# Editing a minibinder against a DUF937 domain-containing protein

The target is a DUF937 domain-containing protein from Thermaceae.

Target sequence, possibly a single domain: MGMLDDLLKGAAGAGLVAVATKLINDNGGLGGLMDKFQKGGLGAVFGSWVSTGQNQPVSPDQVQQIVGSDQIAQIAAKLGLPADQVVAHLSQLLPQVVDKLTPNGQVSQASQEVDPNVIHQMLSQS

Starting binder: NFSNLSEEEKERMRREIEEMALALYLRLSEIFERAAREDPDDAEFYADAFAAMVEGLARARDELLRELEQ

Predicted starting complex, target first:
């Protein structure tokens, strides 16, 4: 009962990291994603993830608004994951991913490609 | 918890863990191979996603095997 579920969770967790990585890269890296959050009225929320203070949360509806429900649905379908679960997990993952990718509080360094192995290691240590 | 298993039971469970991990690996390989074939413009994403999920699967398998030996 638990052994197959543990294996599935291990694989699925890594898959959600891959989705987050693709979304960041497809939106122009962290810089492009930051621009979209600013234009959507959520610049302060994104900025809290980059700063050294507490991270402000983002809702699944806000993630869909900023990134686009069509893009999330396409990626989820390709990976065989329900779109609602993808957006819910992304809303929880994005603050941590952005924070981890901006250790010195700057977005300009984060325009480099995001390494999935770094993000995956972060999840296995949390 | 595995602490009360005989050596024979531990060996049987070890085989089961490895068989389930292999079956899941083969399912992932099929999913990502098909996805890359149907959407070759994103082939790099599918390769990266497959590698990440396989690594996550392997880590979960190894953790189960470690728990079995305790």
């Amino acid at each position: 009962m638990g052994m197959l579920d543990d294996l599935l969770k291990g694989a699925a967790g890594a898959g959600l990291v891959a989705v987050a990585t693709k979304l960041i890269n497809d939106n122009g890296g962290l810089g492009g994603l930051m621009d979209k959050f600013q234009k959507g009225g959520l610049g302060a929320v994104f900025g809290s993830w980059v700063s050294t203070g507490q991270n402000q949360p983002v809702s699944p509806d806000q993630v869909q608004q900023i990134v686009g429900s069509d893009q999330i649905a396409q990626i989820a379908a390709k990976l065989g994951l329900p779109a609602d679960q993808v957006v819910a997990h992304l809303s929880q993952l994005l603050p941590q991913v952005v924070d981890k990718l901006t250790p010195n509080g700057q977005v300009s360094q984060a325009s480099q490609e995001v390494d999935p192995n770094v993000i995956h290691q972060m999840l296995s240590q949390s | 918890n595995f602490s009360n298993l005989s050596e024979e039971e531990k060996e049987r469970m070890r085989r089961e863990i490895e068989e389930m991990a292999l079956a899941l690996y083969l399912r992932l390989s099929e999913i990502f191979e098909r996805a890359a074939r149907e959407d070759p413009d994103d082939a790099e994403f599918y390769a990266d996603a497959f590698a990440a999920m396989v690594e996550g699967l392997a880590r979960a398998r190894d953790e189960l095997l470690r728990e079995l030996e305790q």

All structures and outcomes described here are computed predictions, not experimental measurements.

## Step 1: L57A

L57, in the binder's second helix, rests against target L7. In the L57A variant, the binder's predicted hold on the target is stronger. This variant becomes the reference, the best design so far, on which the next edits are made and judged.

A57 only grazes target L7, G10 and A11. Elsewhere, binder E38 replaces D39 in a salt bridge to target K78, while binder A35 and Y46 gain contacts with target K78 and L79, respectively. The smaller side chain may let the helices settle more comfortably.

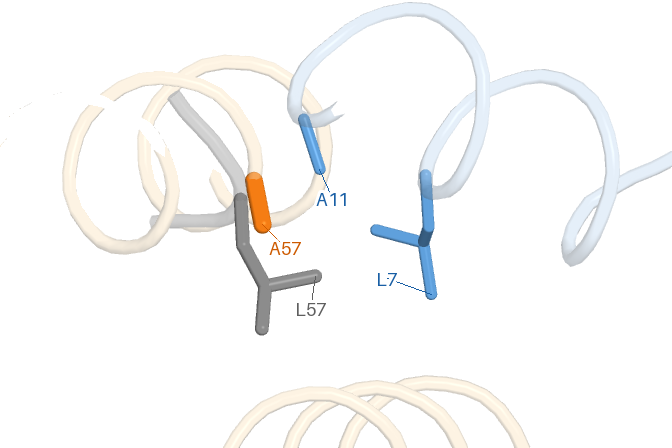
L57A beside target L7 and A11, with the old side chain gray, the new one orange and target residues blue. Each close-up shows one of several predicted models, with close polar atoms joined by dashes; only those that persist from model to model count as bonds in the text.

## Step 2: M20K/A51L

M20, in the binder's first helix, lies against target M3 and L4, and A51, in the second, brushes target N117. Predicted affinity for M20K/A51L falls sharply, and the reference stands.

The variant cannot be placed reliably on the target. Lysine probably suits the nonpolar patch poorly, although the bulkier L51 may also contribute.

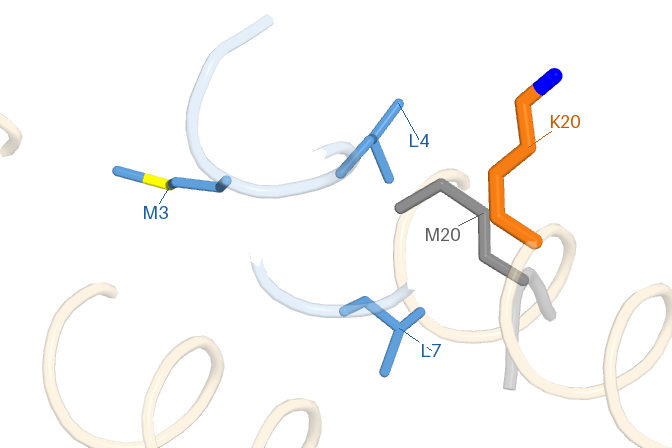
M20K with target M3, L4 and L7.

## Step 3: M53W

M53, in the binder's second helix, covers target A11, A14 and G15. M53W greatly weakens predicted binding and is dropped.

No dependable bound arrangement emerges. Alanine and glycine leave the target helix open to close approach, and a large, rigid indole probably cannot fit where flexible methionine does.

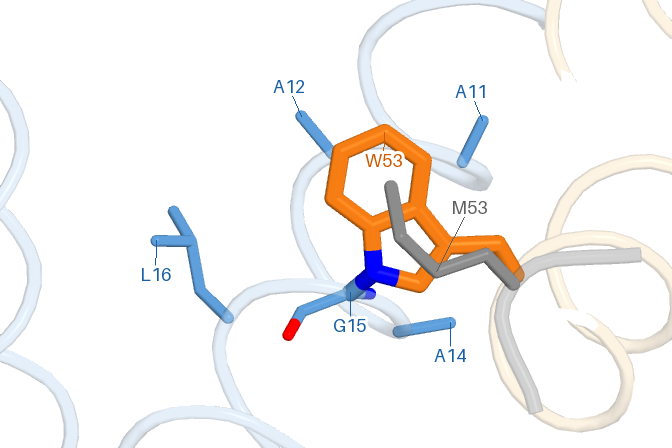
M53W with target A11, A14 and G15.

## Step 4: M20F/E38K

On the binder's first helix, M20 contacts target M3 and L4, and E38 pairs with target K78. Introducing M20F/E38K is expected to lower binding substantially, so the reference is retained.

The new contacts are uncertain. Phenylalanine is nonpolar but may be the wrong shape, while K38 would turn attraction to target K78 into repulsion. Either could explain the loss.

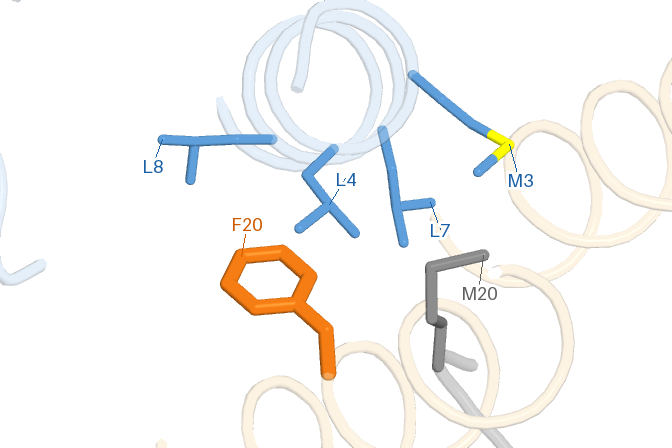
M20F with target M3, L4, L7 and L8.

## Step 5: M20E/A35V/E38Q

Binder M20 meets target M3 and L4, while binder A35 and E38 both engage target K78. In the M20E/A35V/E38Q variant, the modelled hold is far weaker, and the edits are discarded.

The binder has no well-defined position. A charge beside nonpolar residues and a lost salt bridge are plausible costs, but neither can be separated from the added bulk of valine.

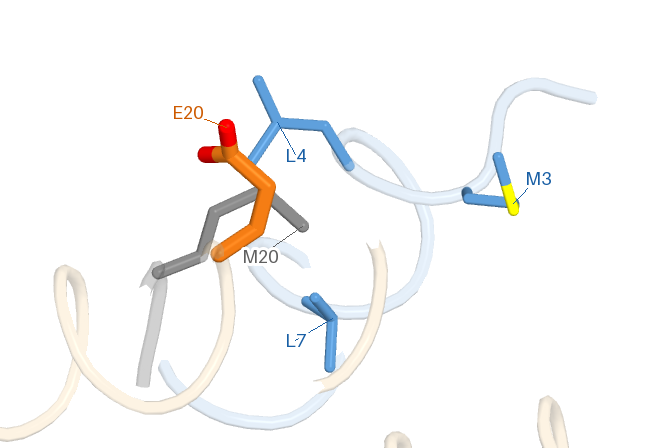
M20E with target M3, L4 and L7.

## Step 6: F45Y/Y46Q

On the binder's second helix, F45 touches target A18, K22 and L79, and Y46 touches target K78 and L79. Computed affinity for F45Y/Y46Q drops steeply, leaving the reference in place.

No reliable complex is predicted. The added hydroxyl at position 45 may be hard to bury, and glutamine removes an aromatic surface at 46.

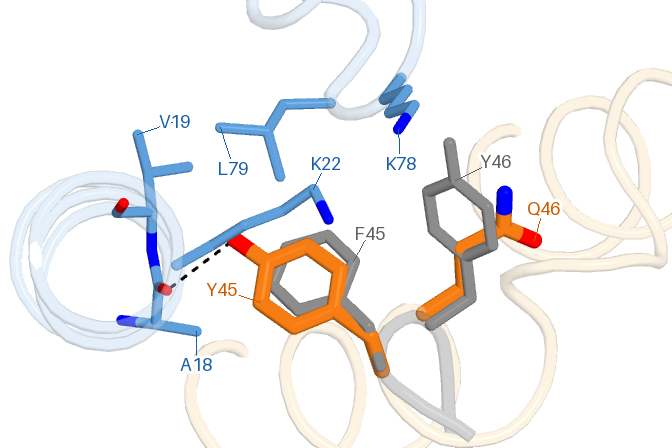
F45Y/Y46Q with target A18, K22, K78 and L79.

## Step 7: N1S/D48K

The binder's terminal N1 makes no lasting target contact, while D48, in its second helix, meets target P116. N1S/D48K strengthens predicted binding and becomes the reference.

K48 lies along target D115 and P116, and binder F45 trades target L79 for P116. Replacing a negative charge with a positive one near D115 is the likelier explanation, although neither edit is tested alone.

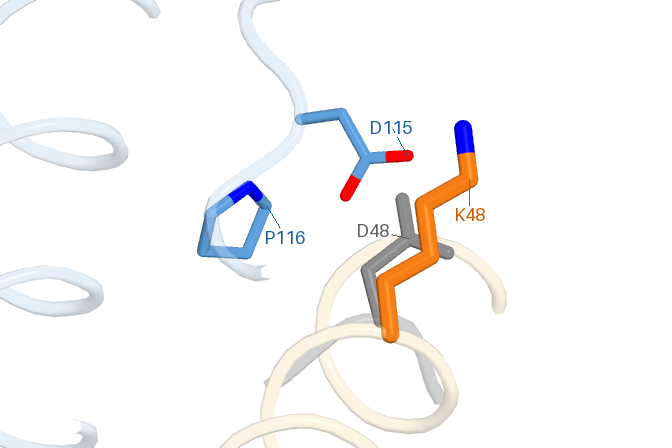
D48K with target D115 and P116.

## Step 8: F45N/Y46I

Binder F45 now contacts target A18, K22 and P116, and binder Y46 still meets target K78 and L79. Introducing F45N/Y46I is predicted to lower binding severely, and the pair is set aside.

The bound geometry is unresolved. Together with step 6, this suggests that at least one of the original aromatic residues matters.

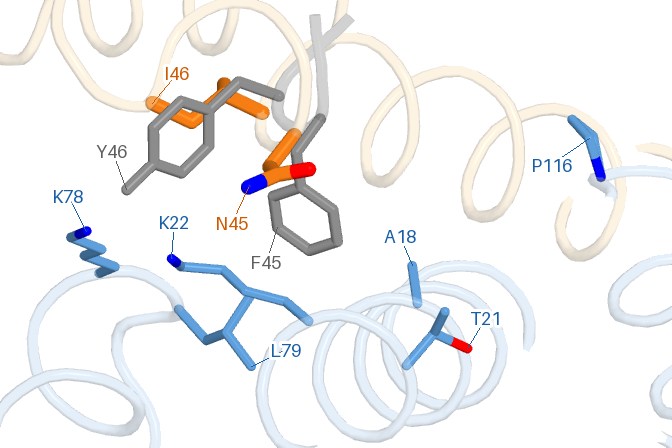
F45N/Y46I with target A18, K22, K78, L79 and P116.

## Step 9: L24E/I31M/E38Y

Along the binder's first helix, L24 contacts target L7 and L8, I31 contacts target L79 and G80, and E38 pairs with target K78. In the L24E/I31M/E38Y variant, the predicted hold is much weaker, so the reference stays.

The variant finds no convincing placement. Burying a carboxylate against two leucines is probably costly, though the other edits may add to the loss.

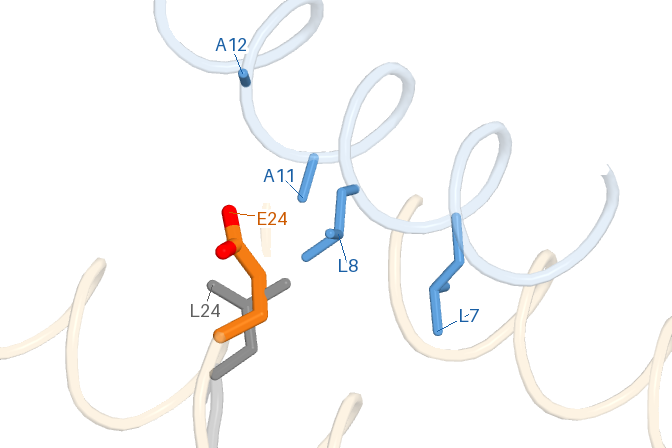
L24E with target L7, L8, A11 and A12.

## Step 10: M53Q

Binder M53 sits over target A11, A14 and G15. Predicted affinity for M53Q is far lower, and methionine is kept.

No trustworthy contacts can be assigned. Glutamine is similar in size to methionine but polar, so this result and M53W together suggest that the site needs both moderate bulk and nonpolar character.

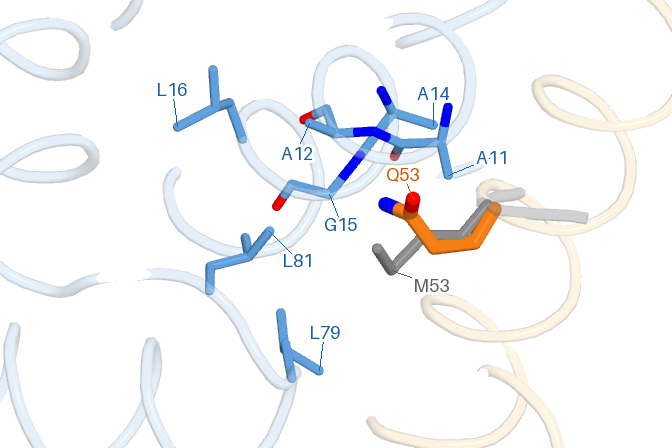
M53Q, overlaid on the earlier design's pose, with target A11, A14, G15 and L79.

## Step 11: A52V/E55T

In the binder's second helix, A52 touches target N117, and E55 has no persistent partner on the target. A52V/E55T strengthens modelled binding, and both edits join the reference.

V52 reaches target A14, P116, N117 and H120, with a backbone hydrogen bond to N117, while T55 skims H120. Binder K48 gains a backbone hydrogen bond to target N117, binder R59 hydrogen-bonds to target S124, and binder F45 returns from target P116 to L79. Valine plausibly fills space that alanine leaves empty, but threonine may share the credit.

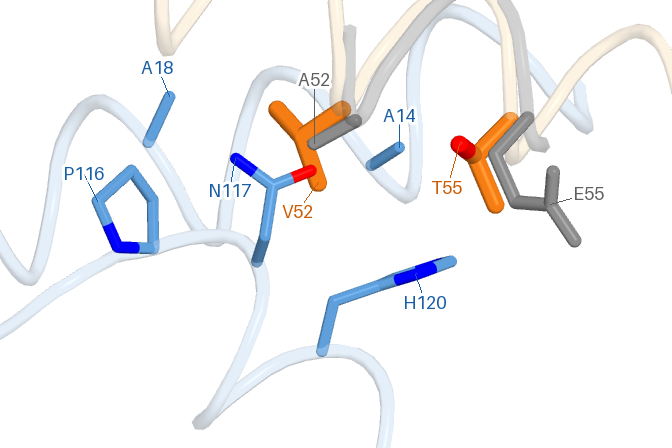
A52V/E55T with target A14, P116, N117 and H120.

## Step 12: I31R/A51S/R59E

Binder I31 lightly contacts target K78, L79 and G80, and binder A51 grazes target N117. Binder R59 leans on target H120 and hydrogen-bonds to S124. Introducing I31R/A51S/R59E is expected to raise binding, and this variant becomes the reference.

R31 rests on target L79, and S51 hydrogen-bonds to target N117. E59 gives up the bond to target S124 but keeps the contact with H120 and adds a hydrogen bond there. Better-matched polar partners may explain the gain, though no single edit is isolated.

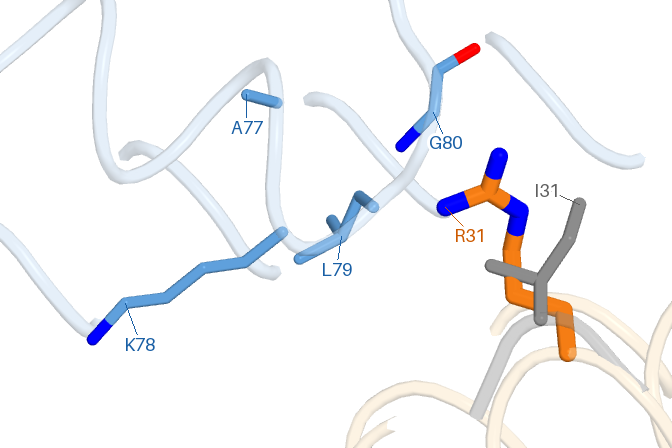
I31R with target A77, K78, L79 and G80.

## Step 13: F2Y

F2, in the binder's opening loop, has no stable target contact in the reference. In the F2Y variant, the predicted hold is about the same, and the edit is not adopted.

Y2 likewise forms no lasting contact, which probably explains why the extra hydroxyl matters little.

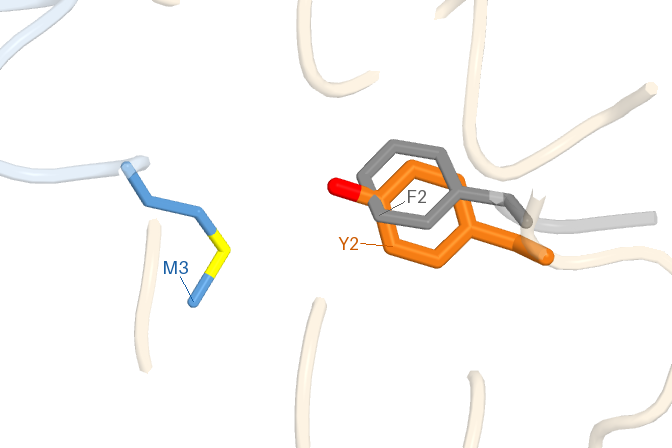
F2Y with target M3.

## Step 14: L24G/S51L

Binder L24 lies against target L7 and L8, and binder S51 hydrogen-bonds to target N117. Computed affinity for L24G/S51L falls far below that of the reference, which is kept.

The binder's position becomes uncertain. Glycine removes a nonpolar side chain and may loosen the helix, while leucine lacks serine's hydroxyl. Both variants carrying L51 fare badly, but each includes another suspect edit.

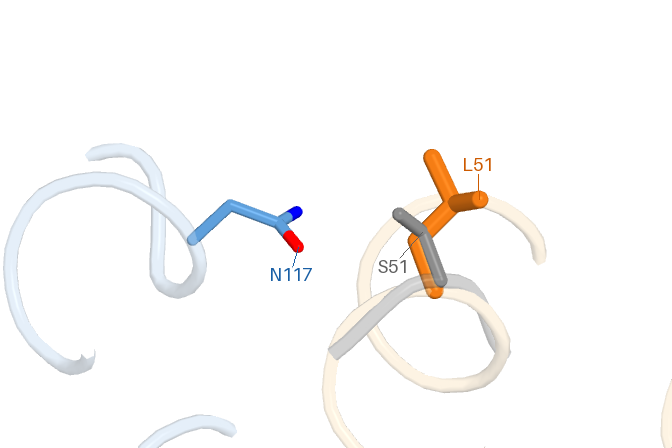
S51L, overlaid on the earlier design's pose, with target N117.

## Step 15: L28W/A60W

L28, in the binder's first helix, just reaches target A11, and A60, in the second, contacts target L7. L28W/A60W greatly weakens predicted binding and is not carried forward.

W28 presses against target A11, and W60 meets target D6, K9 and G10 instead of L7. Binder A49 loses target L79, and binder L64 loses target L7. The large rings may prop the helices apart, making new contacts at the expense of the overall fit.

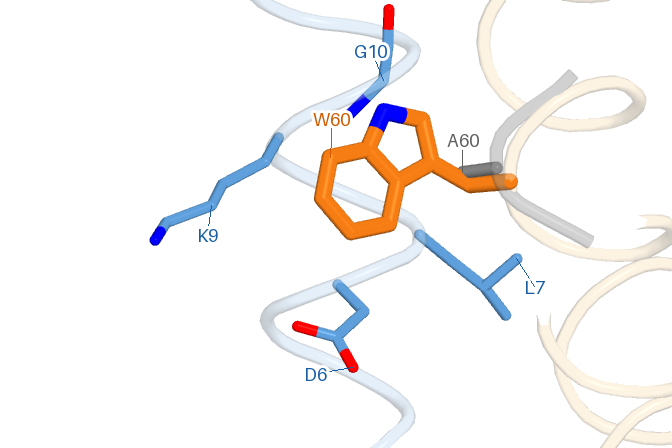
A60W with target D6, L7, K9 and G10.

## Step 16: R31W/F45Q

Binder R31 touches target L79, and binder F45 spans target A18, K22 and L79. Introducing R31W/F45Q is predicted to lower binding drastically, so the reference remains.

No clear binding mode appears. Every variant that replaces F45 fares poorly, suggesting a need for phenylalanine, but each carries a second edit. Here tryptophan could also crowd target L79.

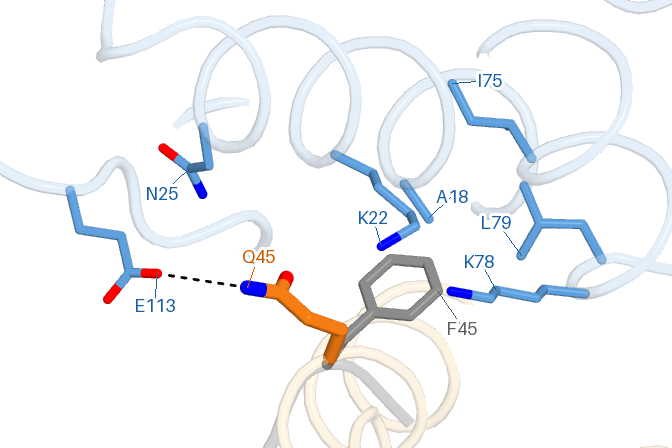
F45Q with target A18, K22, K78 and L79.

## The combined edits: N1S/I31R/D48K/A51S/A52V/E55T/L57A/R59E

The best design is the reference from step 12, which also carries the edits of steps 1, 7 and 11. It is predicted to bind far better than the starting binder, and its interface is modelled with confidence.

Final binder: SFSNLSEEEKERMRREIEEMALALYLRLSERFERAAREDPDDAEFYAKAFSVMVTGAAEARDELLRELEQ

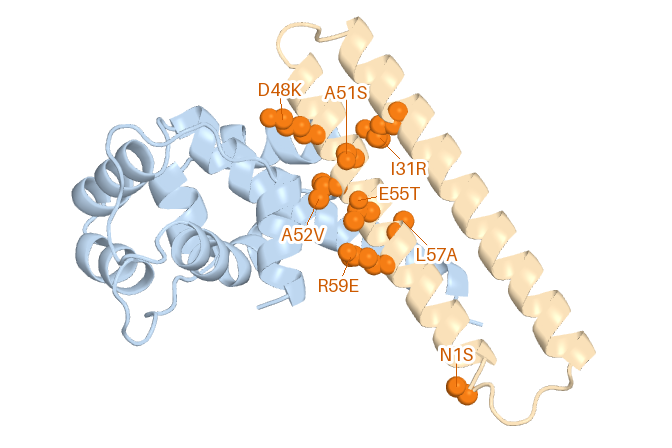
The final complex, with the target pale blue, the binder pale orange and side chains that differ from the start as orange spheres.

## What this target wants from a binder

The predictions favor a close nonpolar fit along the target's N-terminal helical region. Binder M13, I17, M20, L24 and L64 cover target M3, L4, L7 and L8, with small alanines at binder positions 57 and 60. Flexible, nonpolar M53 suits the surface at target A11 and G15. The binder's aromatic F32, F45 and Y46 extend the interface to target A18, K22, K78 and L79.

Around this core, the predictions favor complementary side chains: lysine at binder position 48 near target D115, valine at 52 between target A14 and P116, and hydrogen-bonding S51 and E59 for target N117 and H120. The binder's acidic D39 and D42 supply salt bridges to target K78, with D42 also reaching K22.

The clearest things to avoid are a large ring or a polar amide at binder position 53, each tested alone. Combined edits also argue against replacing M20, L24 or the F45/Y46 pair, placing leucine at 51, and putting tryptophans at 28 and 60.